# Fitting a nanobody to a charged surface of TonB

How do you grip a surface studded with lysine and arginine? Their tips are charged, their stems are greasy, and small nonpolar residues and exposed backbone lie between them. That is the problem at this site on TonB, a bacterial protein that helps power transport across the outer membrane. Every structure and outcome here is computed, and none is measured.

Our target: MMVCAGMVMAAGPMLAAPAAFAGDAGLVAKKRVAPVYPRGAERRKIEGHVVVTYNVNTDGSVSDVAVAEAVPEGVFDDAAVKAVSKWKYKPIESPVKGARAKIGFKLQS

Our starting nanobody: QVQLVESGGGLVQAGGSLRLSCAASGYTSSIYQMGWFRQAPGKEREGVAAMEWSDGETLYADSVKGRFTISRDKGKNTVYLQMDSLKPEDTATYYCAAYVEGPGGELYYQWGQGTQVTVSS

We number each chain sequentially, without an antibody scheme. Swaps are always in the binder, and each trial starts from the baseline, the best design so far.

## Trial 1: Y99P + Y109F

We begin in the binder's CDR3 loop, where Tyr99 rests on TonB's Ala34 and Pro35, and Tyr109 touches the same alanine. Computed binding goes down sharply. The variant has no reliable placement. Proline removes an aromatic ring and constrains the backbone, while phenylalanine drops a hydroxyl, and either swap could be responsible.

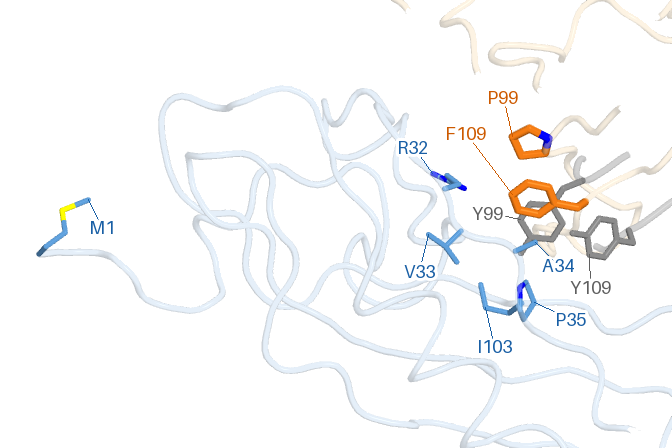
Y99P + Y109F near TonB's Ala34 and Pro35, with old side chains gray, new ones orange and target residues blue. Throughout, dashed lines are the polar contacts of just the one model drawn; the description keeps to bonds found in a majority of the models.

## Trial 2: Y32Q

In CDR1, Tyr32 lies against TonB's Arg32 and hydrogen-bonds to it. Glutamine comes out far behind in the prediction. It keeps the hydrogen bond but loses the packing, suggesting that the ring's broad face matters.

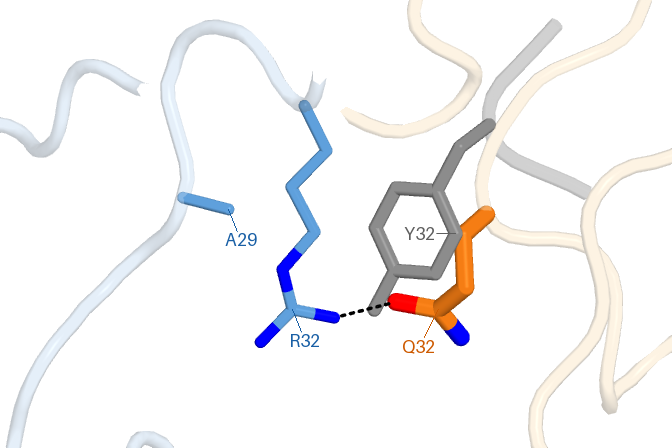
Y32Q beside TonB's Ala29 and Arg32.

## Trial 3: L107V

Leu107 in CDR3 nestles against TonB's Arg32, Trp87 and Ile103, while its backbone pairs with the target strand at Lys102 and Gly104. The swap is expected to help, and it joins the baseline. Valine keeps these contacts, and the binder's Tyr99 now reaches TonB's Val33. A shorter, beta-branched side chain may suit this strand-like pairing.

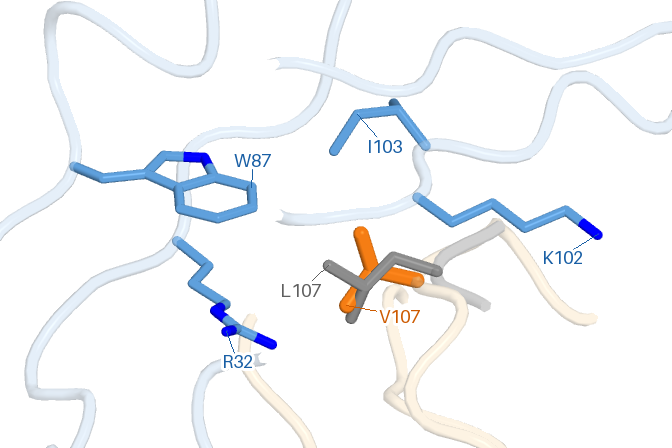
L107V among TonB's Arg32, Trp87, Lys102 and Ile103.

## Trial 4: V100I + Y108R

Also in CDR3, Val100 has no lasting target contact, while Tyr108 leans on TonB's Gly104 and Lys106. Computed binding goes up, so both swaps carry forward.

Ile100 still lacks a steady partner, and Arg108 touches the same residues as the tyrosine. Elsewhere, the binder's Arg45 regains a backbone hydrogen bond to TonB's Arg39, and the binder's Glu106 loses a salt bridge to TonB's Lys106. These shifts don't clearly explain the gain, and neither swap can take sole credit.

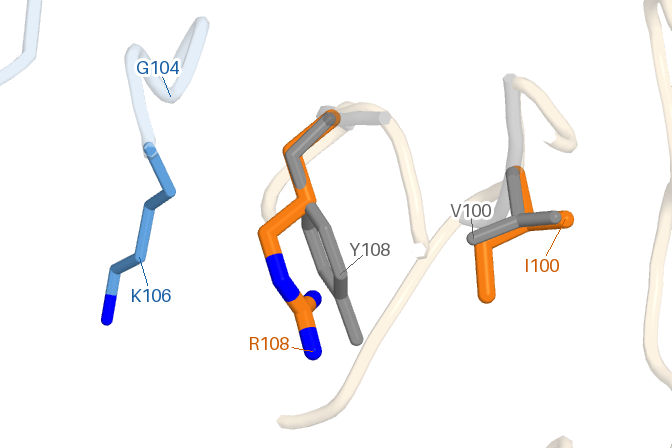
V100I + Y108R with TonB's Gly104 and Lys106.

## Trial 5: Y99R

The binder's Tyr99 now spans the TonB loop from Arg32 to Pro35. Arginine here is expected to hurt badly. No convincing complex forms in the model, perhaps because a flexible cation replaces a flat ring beside another arginine.

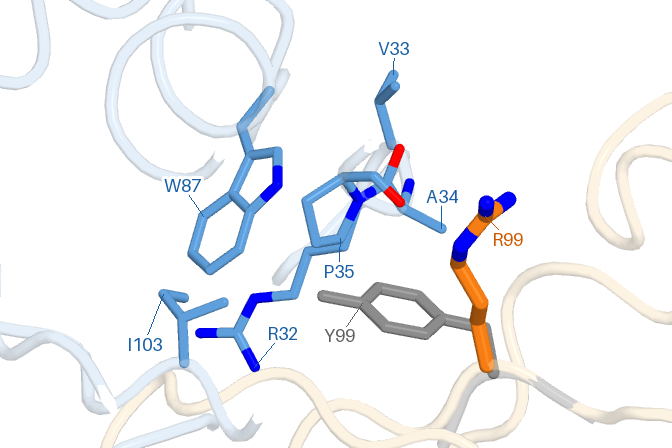
Y99R overlaid on the baseline pose, by TonB's Arg32 through Pro35.

## Trial 6: Y99G

What if glycine replaces that same ring over the target loop? Computed binding drops steeply, and the placement becomes uncertain. Glycine adds no charge, so lost packing is the simpler explanation for both this result and the previous one.

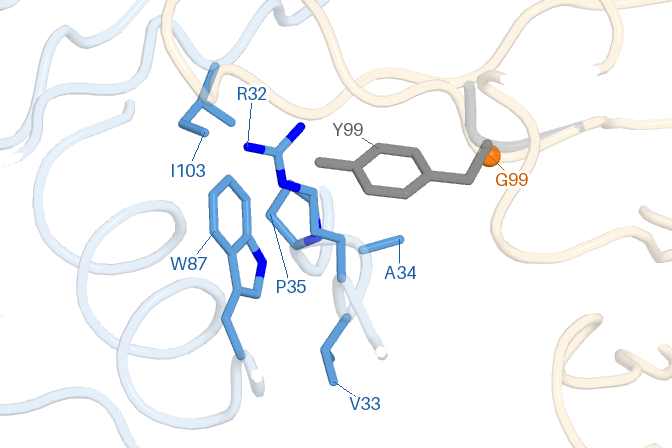
Y99G overlaid on the baseline pose, with TonB's Arg32 through Pro35.

## Trial 7: G105L + R108D

Gly105 in CDR3 just grazes TonB's Phe21 and Lys102, and the binder's Arg108 lies along TonB's Gly104 and Lys106. The pair falls far behind in the prediction. Without a dependable structure, we cannot separate added bulk from reversed charge.

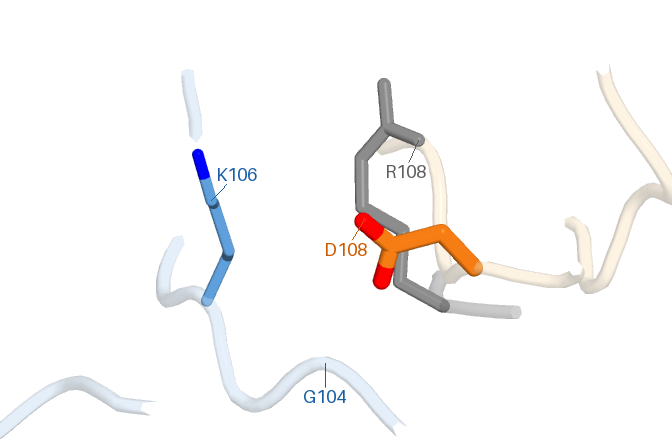
R108D laid onto the baseline pose, beside TonB's Gly104 and Lys106.

## Trial 8: Y32Q

This swap returns on the current baseline, where Tyr32 touches TonB's Ala29 and Arg32 and hydrogen-bonds to the arginine. Computed binding again goes far down. This time the model cannot settle the complex, which fits a role for the ring in seating CDR1.

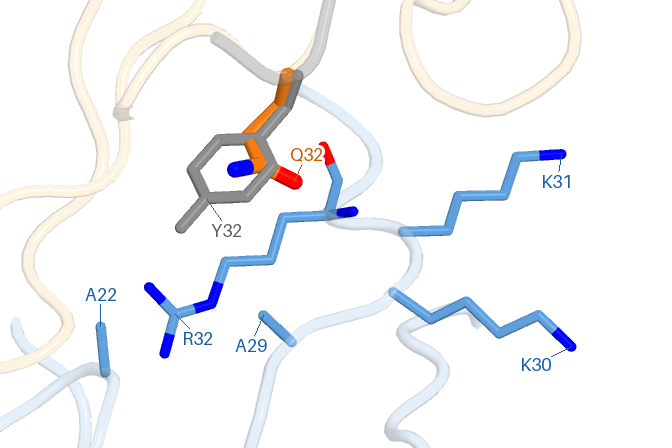
Y32Q superimposed on the baseline pose, near TonB's Ala29 through Arg32.

## Trial 9: R108E

Now the binder's Arg108 changes alone, at its contact with TonB's Gly104 and Lys106. Glutamate is expected to hurt greatly, and it leaves no trustworthy pose. You might think an acid would welcome a nearby lysine, so the contacts don't explain this. One possibility is that tyrosine and arginine offer packing surface that shorter acids lack.

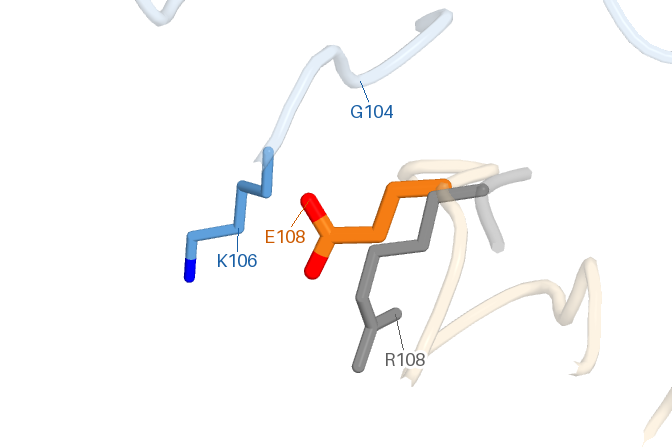
R108E beside TonB's Gly104 and Lys106.

## Trial 10: G102T + G105F

Of these CDR3 glycines, Gly102 has no steady target partner, and Gly105 only brushes TonB's Phe21 and Lys102. The pair comes out ahead in the prediction and enters the baseline.

Phe105 now packs against TonB's Phe21, while Thr102 makes no lasting contact. The binder's Val107 regains its contact with TonB's Trp87, and its Arg45 loses the backbone bond to TonB's Arg39. The aromatic pairing plausibly helps by burying nonpolar surface, but replacing glycines may also stiffen the loop, and neither swap is tested alone.

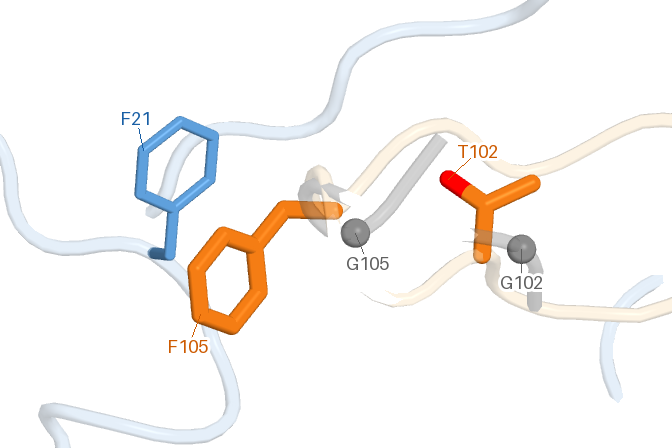
G102T + G105F with TonB's Phe21.

## Trial 11: Y99Q

We return to the binder's Tyr99, still covering TonB's Arg32 through Pro35. With glutamine, computed binding goes down heavily and the docking is unresolved. A neutral amide apparently cannot replace the ring on this largely nonpolar stretch.

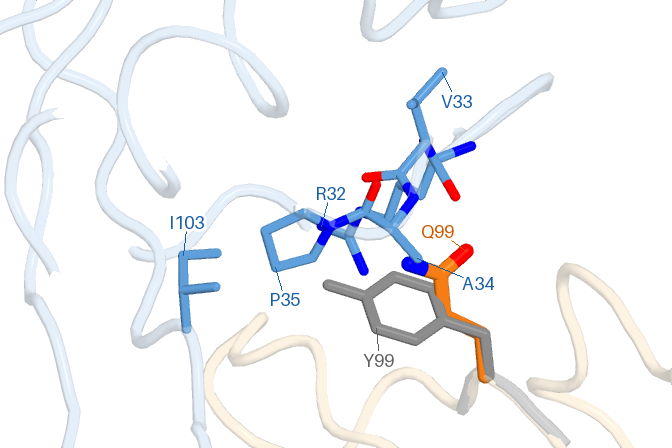
Y99Q overlaid on the baseline pose, by TonB's Arg32 through Pro35.

## Trial 12: E57D

Over in CDR2, Glu57 by now only skims TonB's Lys31. Computed binding holds about level, and the baseline keeps glutamate. The shorter aspartate has no steady contact, suggesting that this peripheral interaction contributes little.

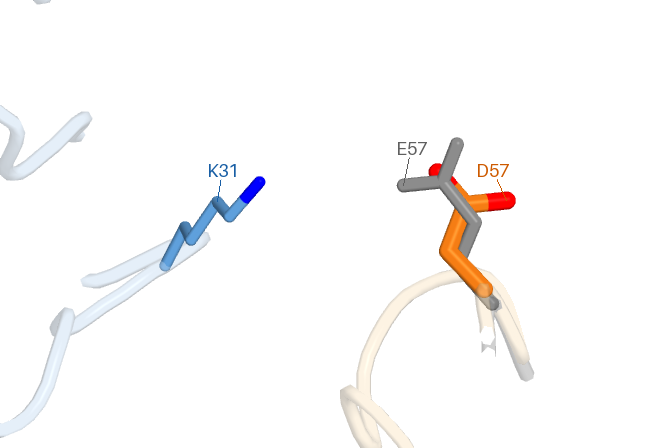
E57D near TonB's Lys31.

## Trial 13: Y99E + E101D

Both CDR3 residues meet TonB's Arg32: Tyr99 as it lies along the target loop, and Glu101 through a salt bridge. The prediction puts this pair far behind, with no clear binding arrangement. Losing the ring could be enough, though the shorter Asp101 might also struggle to reach its partner.

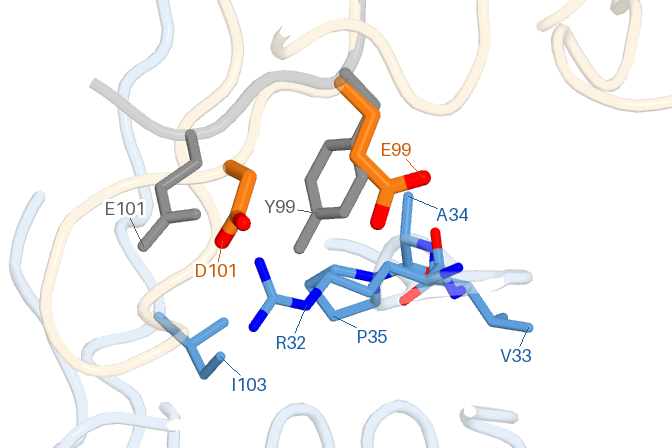
Y99E + E101D laid onto the baseline pose, with TonB's Arg32 through Pro35.

## Trial 14: E101P + V107G

The binder's Glu101 pairs with TonB's Arg32, while its Val107 touches that arginine and TonB's Trp87 and bonds to the target strand. Together the swaps are expected to hurt severely. The model finds no firm placement. Proline removes the charge and glycine removes the nonpolar side chain, and either could also upset the loop's shape.

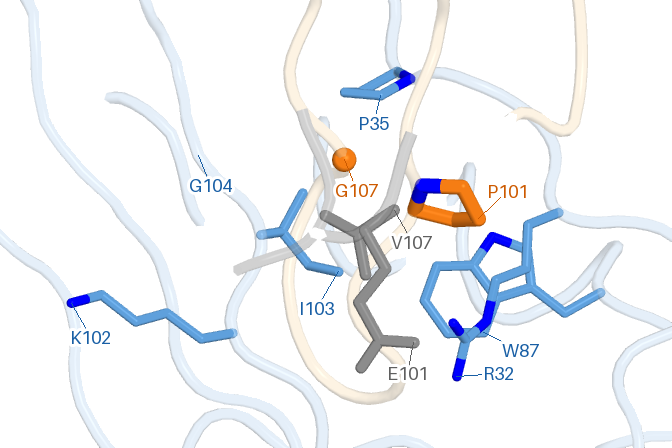
E101P + V107G overlaid on the baseline pose, near TonB's Arg32, Trp87 and Lys102 through Gly104.

## Trial 15: Y99F + Y109S

The binder's Tyr99 and Tyr109 share TonB's Ala34, with Tyr99 also covering its neighbors. Computed binding goes down sharply, and the pose is unreliable. Position 99 keeps a ring, so the cost may lie in its missing hydroxyl, the lost ring at 109, or both.

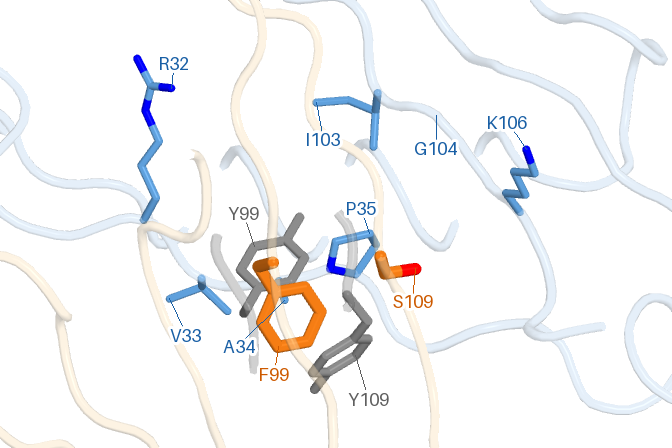
Y99F + Y109S around TonB's Arg32 through Pro35.

## Trial 16: E101G + Y109I

Here the swaps fall on the binder's Glu101, bridging to TonB's Arg32, and its Tyr109, resting on TonB's Ala34. The variant lands far behind in the prediction. No credible pose emerges, and we cannot apportion the loss between the missing acid and the missing ring.

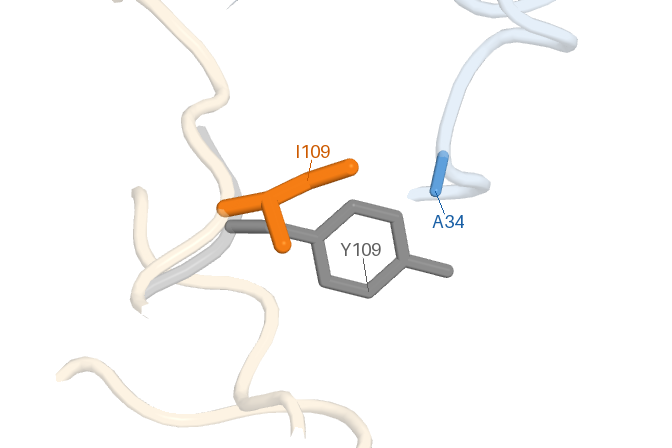
Y109I superimposed on the baseline pose, beside TonB's Ala34.

## The design with V100I + G102T + G105F + L107V + Y108R

The best design overall is the baseline from trial 10, whose computed binding is far above that of the start. All its swaps lie in CDR3.

Its sequence: QVQLVESGGGLVQAGGSLRLSCAASGYTSSIYQMGWFRQAPGKEREGVAAMEWSDGETLYADSVKGRFTISRDKGKNTVYLQMDSLKPEDTATYYCAAYIETPGFEVRYQWGQGTQVTVSS

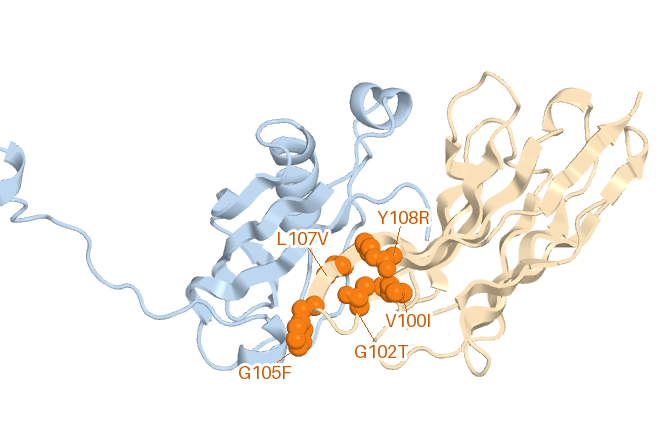
The whole final complex, with TonB pale blue, the binder pale orange and side chains that differ from the start as orange spheres.

So what does TonB want from a binder? The predictions favor surrounding its Arg32 with both packing and charge: the binder's Tyr32 and Tyr99 supply rings, Val107 a compact nonpolar side chain, and Glu101 a salt bridge. Valine is preferred to leucine at 107, where the backbone pairs with the target strand.

The favored design also sets Phe105 against TonB's Phe21, Tyr109 against its Ala34, and the long Arg108 against its Gly104 and Lys106. The case for the binder's Glu101, Phe105 and Tyr109 is less direct, since those positions only change alongside others. Framework residues Glu44, Arg45 and Trp111 add modelled contacts that remain untested.

The predictions argue against giving up the tyrosine at binder position 32 or 99, or placing an acid at 108. Even on this positively charged surface, they favor keeping broad, close packing over trading it for more negative charge.